User: The target is 8-oxo-dGTP diphosphatase from Rhodobacterales, possibly one domain of it.
Target sequence: MNFRGAKIILFLGDDLLILRRDHTEGIPWPGYLDFPGGAREPGETGMECALRETIEEVGLDLGPEALSWELFYDGLWYFAAHLPASRVDDVVWGGEGEGWMMMSPEEFIAREDAIPHFRSVLRDYMDARDAR
Starting nanobody, numbered straight along the chain: EVQLQESGGGLVQAGGSLRLSCAASGSILSSYMTGWYRQAPGKQREVVAVIQPDGIIKYVDSVKGRFTISRDNAKNTVYLQMNSLKPEDTAVYYCNVQDRFSSLDQEWGKGTLVTVSS

The two are predicted to dock like this:
């Protein structure tokens, strides 16, 4: 099945790297908090899409071995990666949207200006990890 | 709170050089990343070069070896030396400072136009 795009739950240490979407009229979820990721390009797998978008948006070249979890839901691939906190120093914002920030997973889940289904995906991911 | 002002843009022929300057109205904190972004007509804004808080410098691949970013902390000024200019370098160039942990705490300059003719 074709997919529309990919997203990554990206931990640098204990906190997530989170993006703020443009407030541009007509885009989905304007001004909302978002995961790194974006729309697929022709010929990409979900993993390739997530890795490419992470380089483009925040300058981090993870490699496929960094992705430790996957979920496909409603046309989107979701992945997770856990990197050392020191990797924040490697971030180079790509200039699209309104910026990036570090945010605890608990805060993201609680934010009403975070994309609602991403809050749900993150909660499910964290619950599964806590059950181990 | 910090105001940024770019200067040094202009018209130059391909193969030429320009030096852009970005003067800050306040102290650039050691925790801030500083850099240059550019936007060509009809394109999205893209990073060109940044100096990270620890002093590490990064460039986009298309300018490596041709552009040099530098910072003079005593003058609160960031520079971009652009050599071997190509028509595809034509864009409005923006200075930016941003917090190490969030680009939401950031400031932009007004931009300076660089036009490279063939």
């Amino acid at each position: 099945m074709n997919f529309r795009g990919a997203k990554i739950i990206l931990f640098l240490g204990d906190d997530l790297l989170i993006l703020r979407r443009d407030h541009t009229e007509g885009i989905p979820w304007p001004g909302y908090l978002d995961f790194p990721g974006g729309a697929r390009e022709p010929g990409e797998t979900g993993m390739e899409c997530a890795l490419r978008e992470t380089i483009e948006e925040v300058g981090l070249d993870l490699g496929p071995e960094a992705l430790s979890w996957e979920l496909f839901y409603d046309g989107l691939w979701y992945f997770a990666a856990h990197l050392p906190a020191s990797r924040v120093d490697d971030v180079v914002w790509g200039g699209e949207g309104e910026g990036w920030m570090m945010m605890s997973p608990e805060e993201f889940i609680a934010r009403e200006d975070a994309i609602p289904h991403f809050r749900s995906v993150l909660r499910d991911y964290m619950d599964a990890r806590d059950a181990r | 709170e910090v105001q940024l002002q770019e200067s040094g843009g202009g018209l130059v022929q391909a193969g030429g050089s320009l030096r852009l300057s970005c003067a800050a109205s306040g102290s650039i904190l050691s925790s801030y990343m500083t850099g240059w972004y550019r936007q060509a007509p009809g394109k999205q804004r893209e990073v060109v070069a940044v100096i990270q808080p620890d002093g590490i410098i990064k460039y986009v691949d298309s300018v490596k070896g041709r552009f040099t970013i530098s910072r003079d902390n005593a003058k609160n000024t960031v520079y971009l030396q652009m050599n071997s200019l190509k028509p595809e370098d034509t864009a409005v160039y923006y200075c930016n400072v941003q917090d190490r942990f969030s680009s939401l705490d950031q400031e932009w300059g007004k931009g300076t136009l660089v036009t490279v003719s063939s």
Both the complexes and the binding outcomes we discuss are computed from models, not measured. Let me begin with R100F, which puts an aromatic ring in place of a positive charge in CDR3, the third binding loop. Would it be possible for you to tell me how binding shifts, if at all, with this mutant?

Model: It shifts downward, by prediction, so the starting design stays the incumbent. Neither version has a confidently modelled pose, so I can't say what Arg100 touches before the mutation or what Phe100 touches after it. The contacts leave this result unexplained.

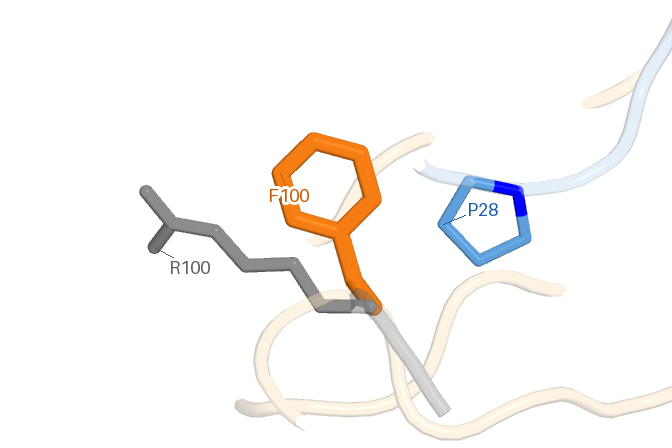
Close-up of R100F, with the old side chain in gray, the new one in orange and the target's Pro28 in blue, the old binder being laid onto the new pose. In every panel, a dashed line is a polar contact in that particular model; the description keeps to bonds found in a majority of the models.

User: Now a double mutant, Q52Y + S103M. The first mutation swaps a polar amide for an aromatic phenol in CDR2, and the second swaps a tiny hydroxyl side chain for a long, greasy one in CDR3. Would Q52Y + S103M be a step backward for this binder?

Model: Yes, predicted binding worsens, and the incumbent is unchanged. There is still no reliable pose on either side of the comparison, so no contact can be credited or blamed. Because the two mutations come together, the drop can't be pinned on Tyr52 or on Met103.

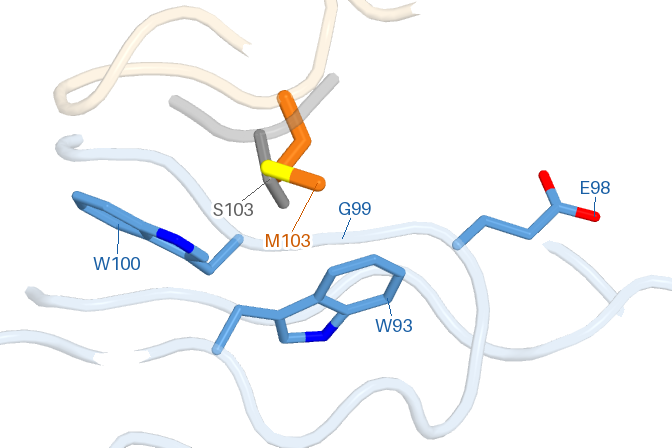
Close-up of S103M, with the target's Trp93, Glu98, Gly99 and Trp100 drawn.

User: Staying in CDR3, take R100N + F101W. Arg100 becomes a shorter, neutral amide, while Phe101 trades one aromatic ring for a larger one. How would R100N + F101W change the interaction with the target?

Model: It would weaken it, according to the prediction, and the starting design remains the incumbent. The models again give no trustworthy placement for either residue, before or after. All that can be said is that this pair is unfavourable as a pair.

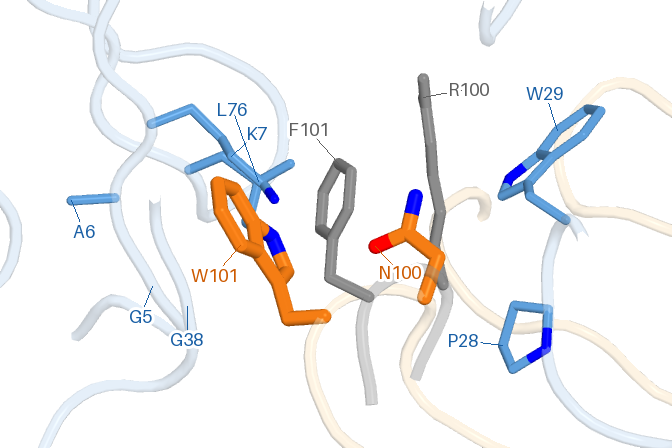
Close-up of R100N and F101W, with the old binder laid onto the new pose and target residues including Pro28, Trp29 and Leu76 drawn.

User: Consider the same CDR3 position with a different replacement: F101R, a long, positively charged chain instead of an aromatic ring. Does F101R favour binding or disfavour it?

Model: Favours it, and by a large margin in the prediction. F101R becomes the incumbent. Phe101 had no confident placement, whereas Arg101 is modelled lying against the target's Val88. One plausible reason is that arginine's long, partly greasy chain can cover a valine while its charged end stays in water.

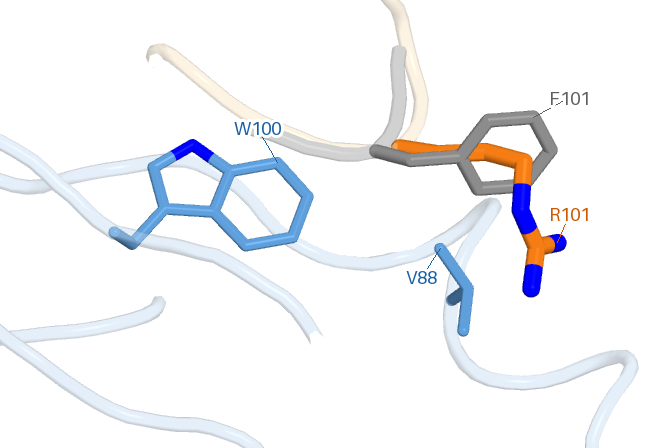
Close-up of F101R, with the target's Val88 and Trp100 drawn.

User: On that incumbent, the neighbours in CDR3 can change too: S102E + S103V. One serine becomes a negatively charged glutamate and the other a branched, greasy valine. What's the verdict on S102E + S103V?

Model: Unfavourable, with much weaker predicted binding, so F101R stays the incumbent. There, Ser102 rests against the target's Met101. Ser103 is tied to Trp100 twice, backbone to backbone and from its side chain to the Trp100 backbone. In the mutant the confident pose disappears. Valine can't form that side-chain hydrogen bond, which may contribute, but the glutamate arrives at the same time and the two effects can't be separated.

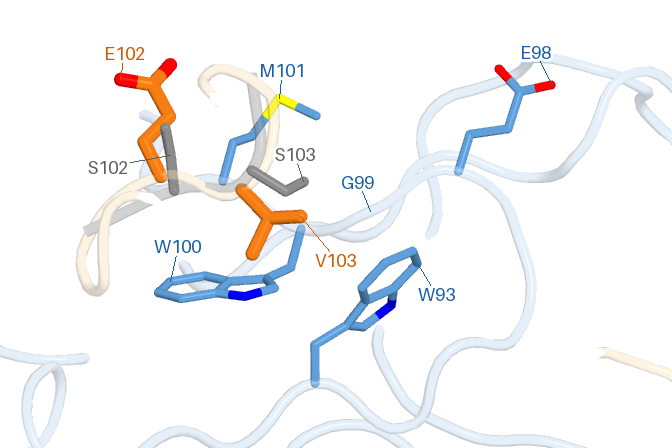
Close-up of S102E and S103V, with target residues including Trp93, Trp100 and Met101 drawn.

User: Q98N, near the start of CDR3, is a subtler mutation: the same amide group on a side chain one carbon shorter. Does binding survive Q98N intact?

Model: No, it weakens greatly in the prediction, and the incumbent holds. Gln98 hydrogen-bonds with the target's Trp100 in the incumbent, while Asn98 leaves the model without a confident pose. Since the chemical group is the same, the likely problem is reach: asparagine may be too short to make the contact.

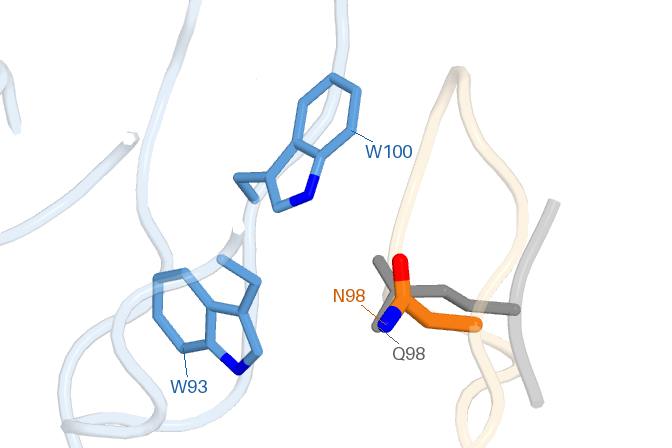
Close-up of Q98N, with the target's Trp93 and Trp100 drawn.

User: Back to position 103 in CDR3, this time alone: S103G, which removes the side chain altogether. Would it be possible for you to tell me how binding shifts, if at all, with the S103G mutant?

Model: It shifts downward in the prediction, and the incumbent stays. Gly103 keeps the backbone-to-backbone hydrogen bond with Trp100 but loses the one made by serine's hydroxyl. Elsewhere, Arg45 gives up its hydrogen bond to the Gly97 backbone. There are gains as well: Gln44 hydrogen-bonds with Glu96, Leu104 settles on Gly99, and Trp108 on Gly95. Those gains apparently don't make up for the losses, and the missing hydroxyl is a reasonable suspect.

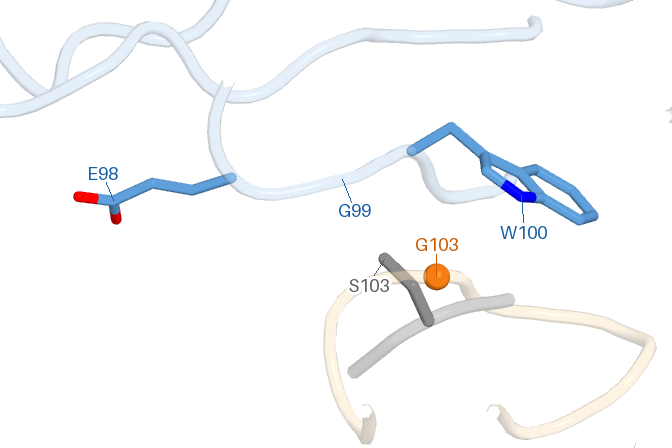
Close-up of S103G, with the target's Glu98, Gly99 and Trp100 drawn.

User: Moving to CDR2, K58W replaces a flexible, positively charged chain with a broad aromatic one. Would K58W be a step backward for this binder?

Model: No, a step forward: predicted binding improves, and F101R + K58W is the new incumbent. Lys58 lies against Val92 and hydrogen-bonds to the Asp90 backbone. Trp58 keeps the Val92 contact but not the hydrogen bond, and Gln52 loses its own bond to the Asp89 backbone. That the mutant still comes out ahead suggests that tryptophan's larger greasy surface suits Val92 well enough to outweigh those polar losses.

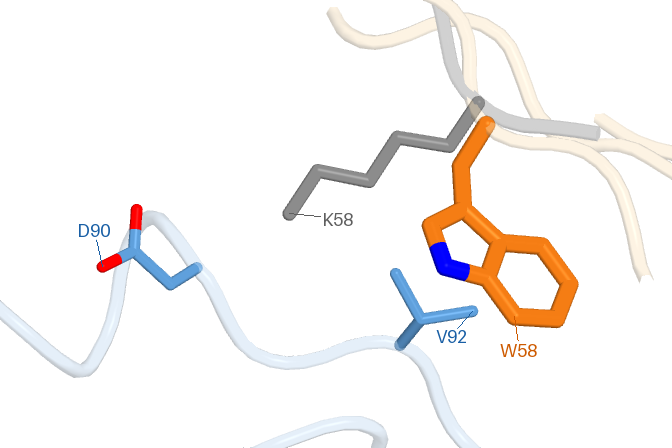
Close-up of K58W, with the target's Asp90 and Val92 drawn.

User: In CDR3 of that incumbent, D99A + R101I removes two charges, trimming Asp99 to a methyl group and turning Arg101 into a shorter, branched, greasy side chain. How would D99A + R101I change the interaction with the target?

Model: It would weaken it severely, by prediction, so the incumbent stands. Asp99 has no steady contact with the target to lose, while Arg101 lies on Val88. With both mutations in place, no confident pose remains. Losing arginine's long chain may matter, but Asp99 could have a role that its contacts don't show, so the pair shares the blame.

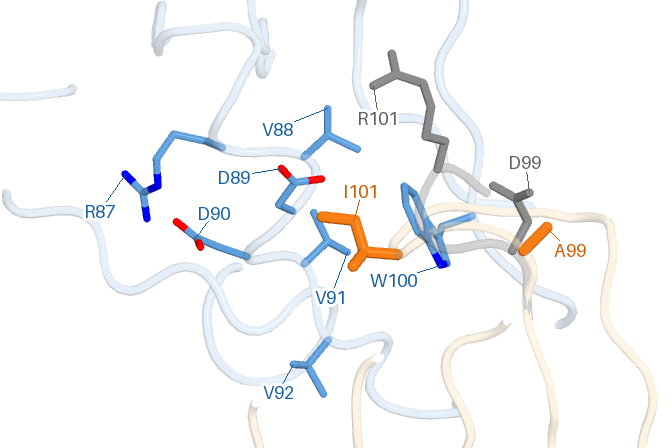
Close-up of D99A and R101I, with the mutant laid onto the earlier design's pose and target residues including Val88, Asp89 and Trp100 drawn.

User: Next along CDR3 is L104F, which exchanges a compact greasy side chain for a flat aromatic ring. Does L104F favour binding or disfavour it?

Model: Disfavours it, in the prediction, and the incumbent is kept. Leu104 sits snugly against the target's Met101, but Phe104 only grazes Trp100. Arg101 also loses its place on Val88. Both side chains are greasy, so the likelier issue is shape: the bulkier ring seems to fit less well here.

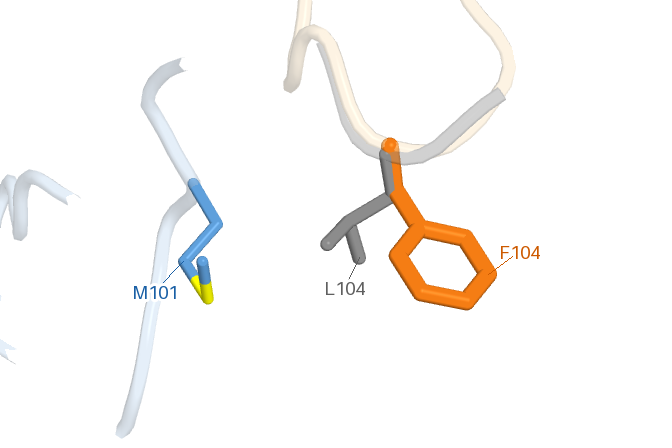
Close-up of L104F, with the target's Met101 drawn.

User: A pair spanning two loops: M33V + S102N. In CDR1, Met33 becomes the shorter, branched valine. In CDR3, Ser102 becomes a larger, polar amide. What's the verdict on M33V + S102N?

Model: Favourable: predicted binding improves, and the incumbent now carries F101R, K58W, M33V and S102N. The mutated positions themselves don't gain much. Met33 has only a glancing contact with Val91, and Val33 has no steady one. Ser102 rests on Met101, while Asn102 just skims Trp100 and Met101. The gains lie nearby: Gln52 hydrogen-bonds to the Val91 backbone, and Gln98 and Ser103 both settle on Trp93. In exchange, Gln98 loses its hydrogen bond with Trp100, and Tyr37 its contact with Gly94. The fuller cover of Trp93 may help, but neither mutation can claim the credit alone.

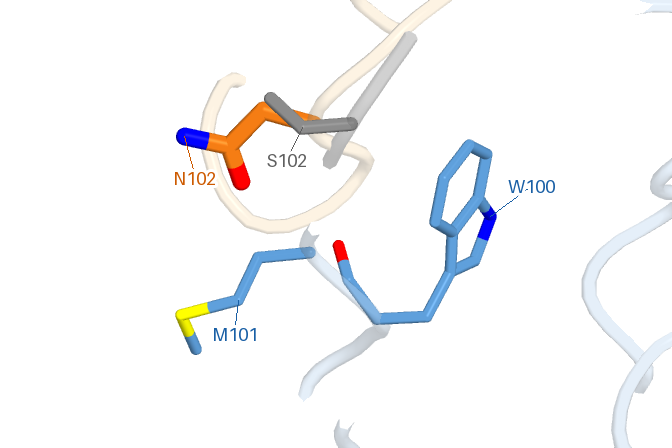
Close-up of S102N, with the target's Trp100 and Met101 drawn.

User: Against that incumbent, take Q52K + R101M. CDR2 gains a positive charge at position 52, and CDR3 loses one at 101, where methionine is long but uncharged. Does binding survive Q52K + R101M intact?

Model: Yes, intact: the prediction is about level, and the incumbent isn't replaced. Lys52 keeps Gln52's hydrogen bond to the Val91 backbone and adds one to that of Asp89. Met101 still lies on Val88, as Arg101 does. That hints that length and greasy surface matter more than charge at 101, though a gain at one position could be hiding a loss at the other.

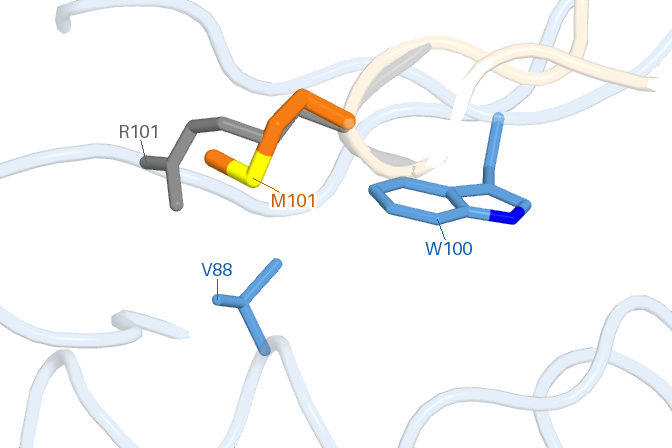
Close-up of R101M, with the target's Val88 and Trp100 drawn.

User: Still in CDR2, I56T swaps a greasy side chain for a smaller one bearing a hydroxyl. Would it be possible for you to tell me how binding shifts, if at all, with the I56T mutant?

Model: It doesn't shift to speak of, in the prediction, and the incumbent stays. Neither Ile56 nor Thr56 makes steady contact with the target, which probably explains the flat result. Gln44 gains a hydrogen bond with Glu96, but that brings no clear predicted benefit.

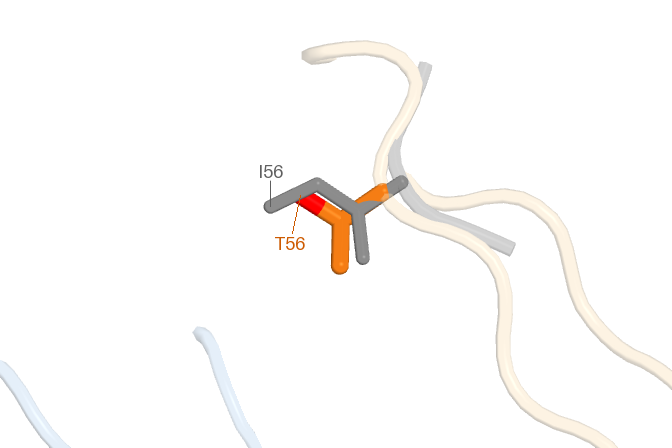
Close-up of I56T, where no target residue lies close enough to be drawn.

User: Position 101 in CDR3 can also be tested by itself with R101S, which replaces the long charged chain with a very short polar one. Would R101S be a step backward for this binder?

Model: Yes, predicted binding worsens, and the incumbent keeps Arg101. Arginine rests on Val88, whereas Ser101 merely brushes Val88, Trp100, Met101 and Met102. Leu104 also loses its hold on Trp100. Gln44 picks up a hydrogen bond with Glu96, evidently not enough to compensate. Serine is probably too short to cover Val88.

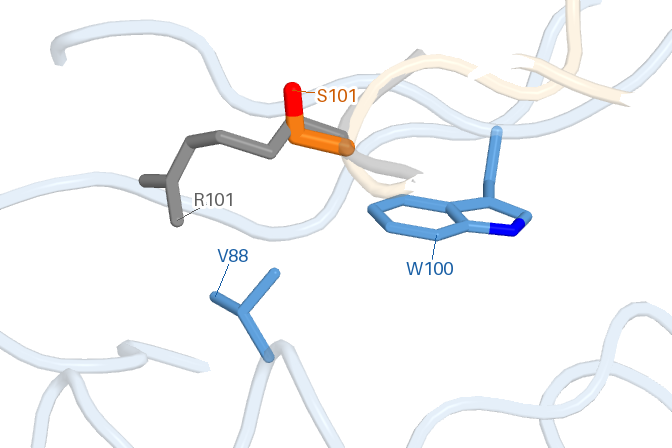
Close-up of R101S, with the target's Val88 and Trp100 drawn.

User: And S103R + L104Y, side by side in CDR3? A tiny serine becomes a long, charged arginine, and a compact leucine becomes a large aromatic with a hydroxyl. How would S103R + L104Y change the interaction with the target?

Model: It would weaken it drastically, by prediction, so the incumbent stands. Ser103 rests on Trp93 and Trp100 and holds the Trp100 backbone through both its own backbone and its side chain. Arg103 has none of that, only fleeting contact with Met102, Met103 and Glu107. Leu104 covers Arg20, Gly99, Trp100 and Met101, but Tyr104 keeps only Gly99 and Trp100. Arg101 slips off Val88 too, while Tyr37 gains Gly94. Both newcomers are much bulkier, which may be what disturbs this close-fitting stretch, but their effects can't be told apart.

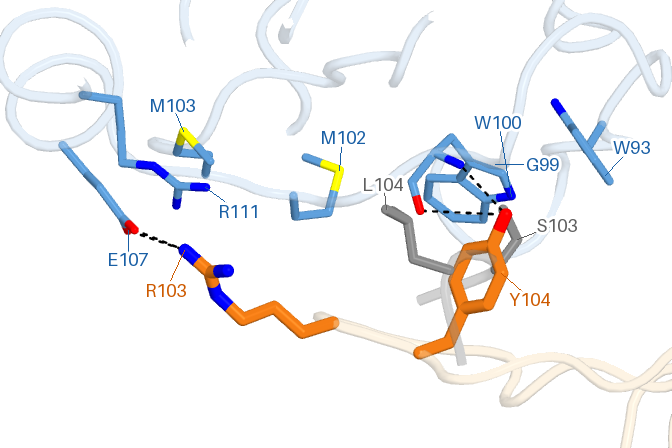
Close-up of S103R and L104Y, with the old binder laid onto the new pose and target residues including Trp93, Trp100 and Glu107 drawn.

User: Which design finishes as the overall best, then?

Model: The one with F101R, K58W, M33V and S102N, predicted to bind far better than the start, and with a confident modelled interface.
Final sequence: EVQLQESGGGLVQAGGSLRLSCAASGSILSSYVTGWYRQAPGKQREVVAVIQPDGIIWYVDSVKGRFTISRDNAKNTVYLQMNSLKPEDTAVYYCNVQDRRNSLDQEWGKGTLVTVSS

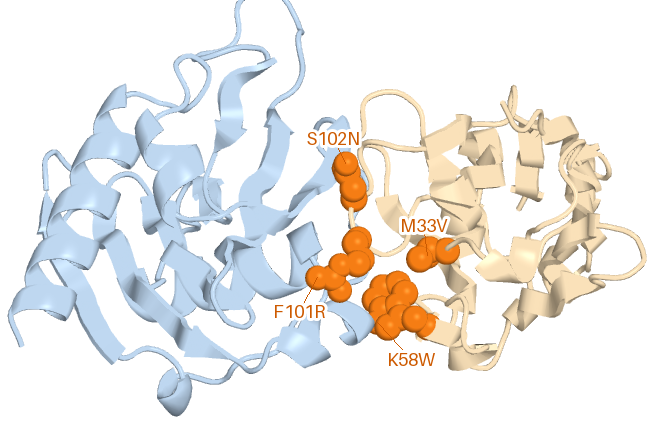
The whole final complex, with the target in pale blue, the binder in pale orange and the side chains that differ from the start as orange spheres.

User: So what does this target want from a binder?

Model: The predictions favour a CDR3 that runs along the target's stretch from Trp93 to Met101, with CDR2 covering Val91 and Val92.

Position 103 wants a small side chain with a hydroxyl. Serine fits against Trp93 and Trp100 and bonds to the Trp100 backbone. Glycine alone is worse, and methionine, valine and arginine all fare badly, though each comes with a second mutation. Position 104 wants compact, greasy leucine; phenylalanine is worse, and tyrosine fails as part of a pair. Position 98 wants glutamine's full length, since asparagine is predicted to be far worse.

Position 101 wants a long, flexible chain to lie on Val88. Arginine does this well, methionine seems to hold level in a pair, and serine is too short. At position 100, keep arginine: it forms a salt bridge with Asp89 in the final model, and both replacements that remove its charge rank worse, one of them within a pair.

In CDR2, position 58 favours a broad aromatic such as tryptophan on Val92. Position 52 suits a polar chain that can reach the Val91 backbone: glutamine does, and lysine appears to. The framework helps too, with Tyr37 and Trp108 against Trp93, and Val47 against Val92 and Gly94.

What to avoid is bulk at 103 and 104, short side chains at 98 and 101, and effort spent on position 56, which touches nothing. M33V and S102N are worth keeping together, because their separate contributions remain unknown.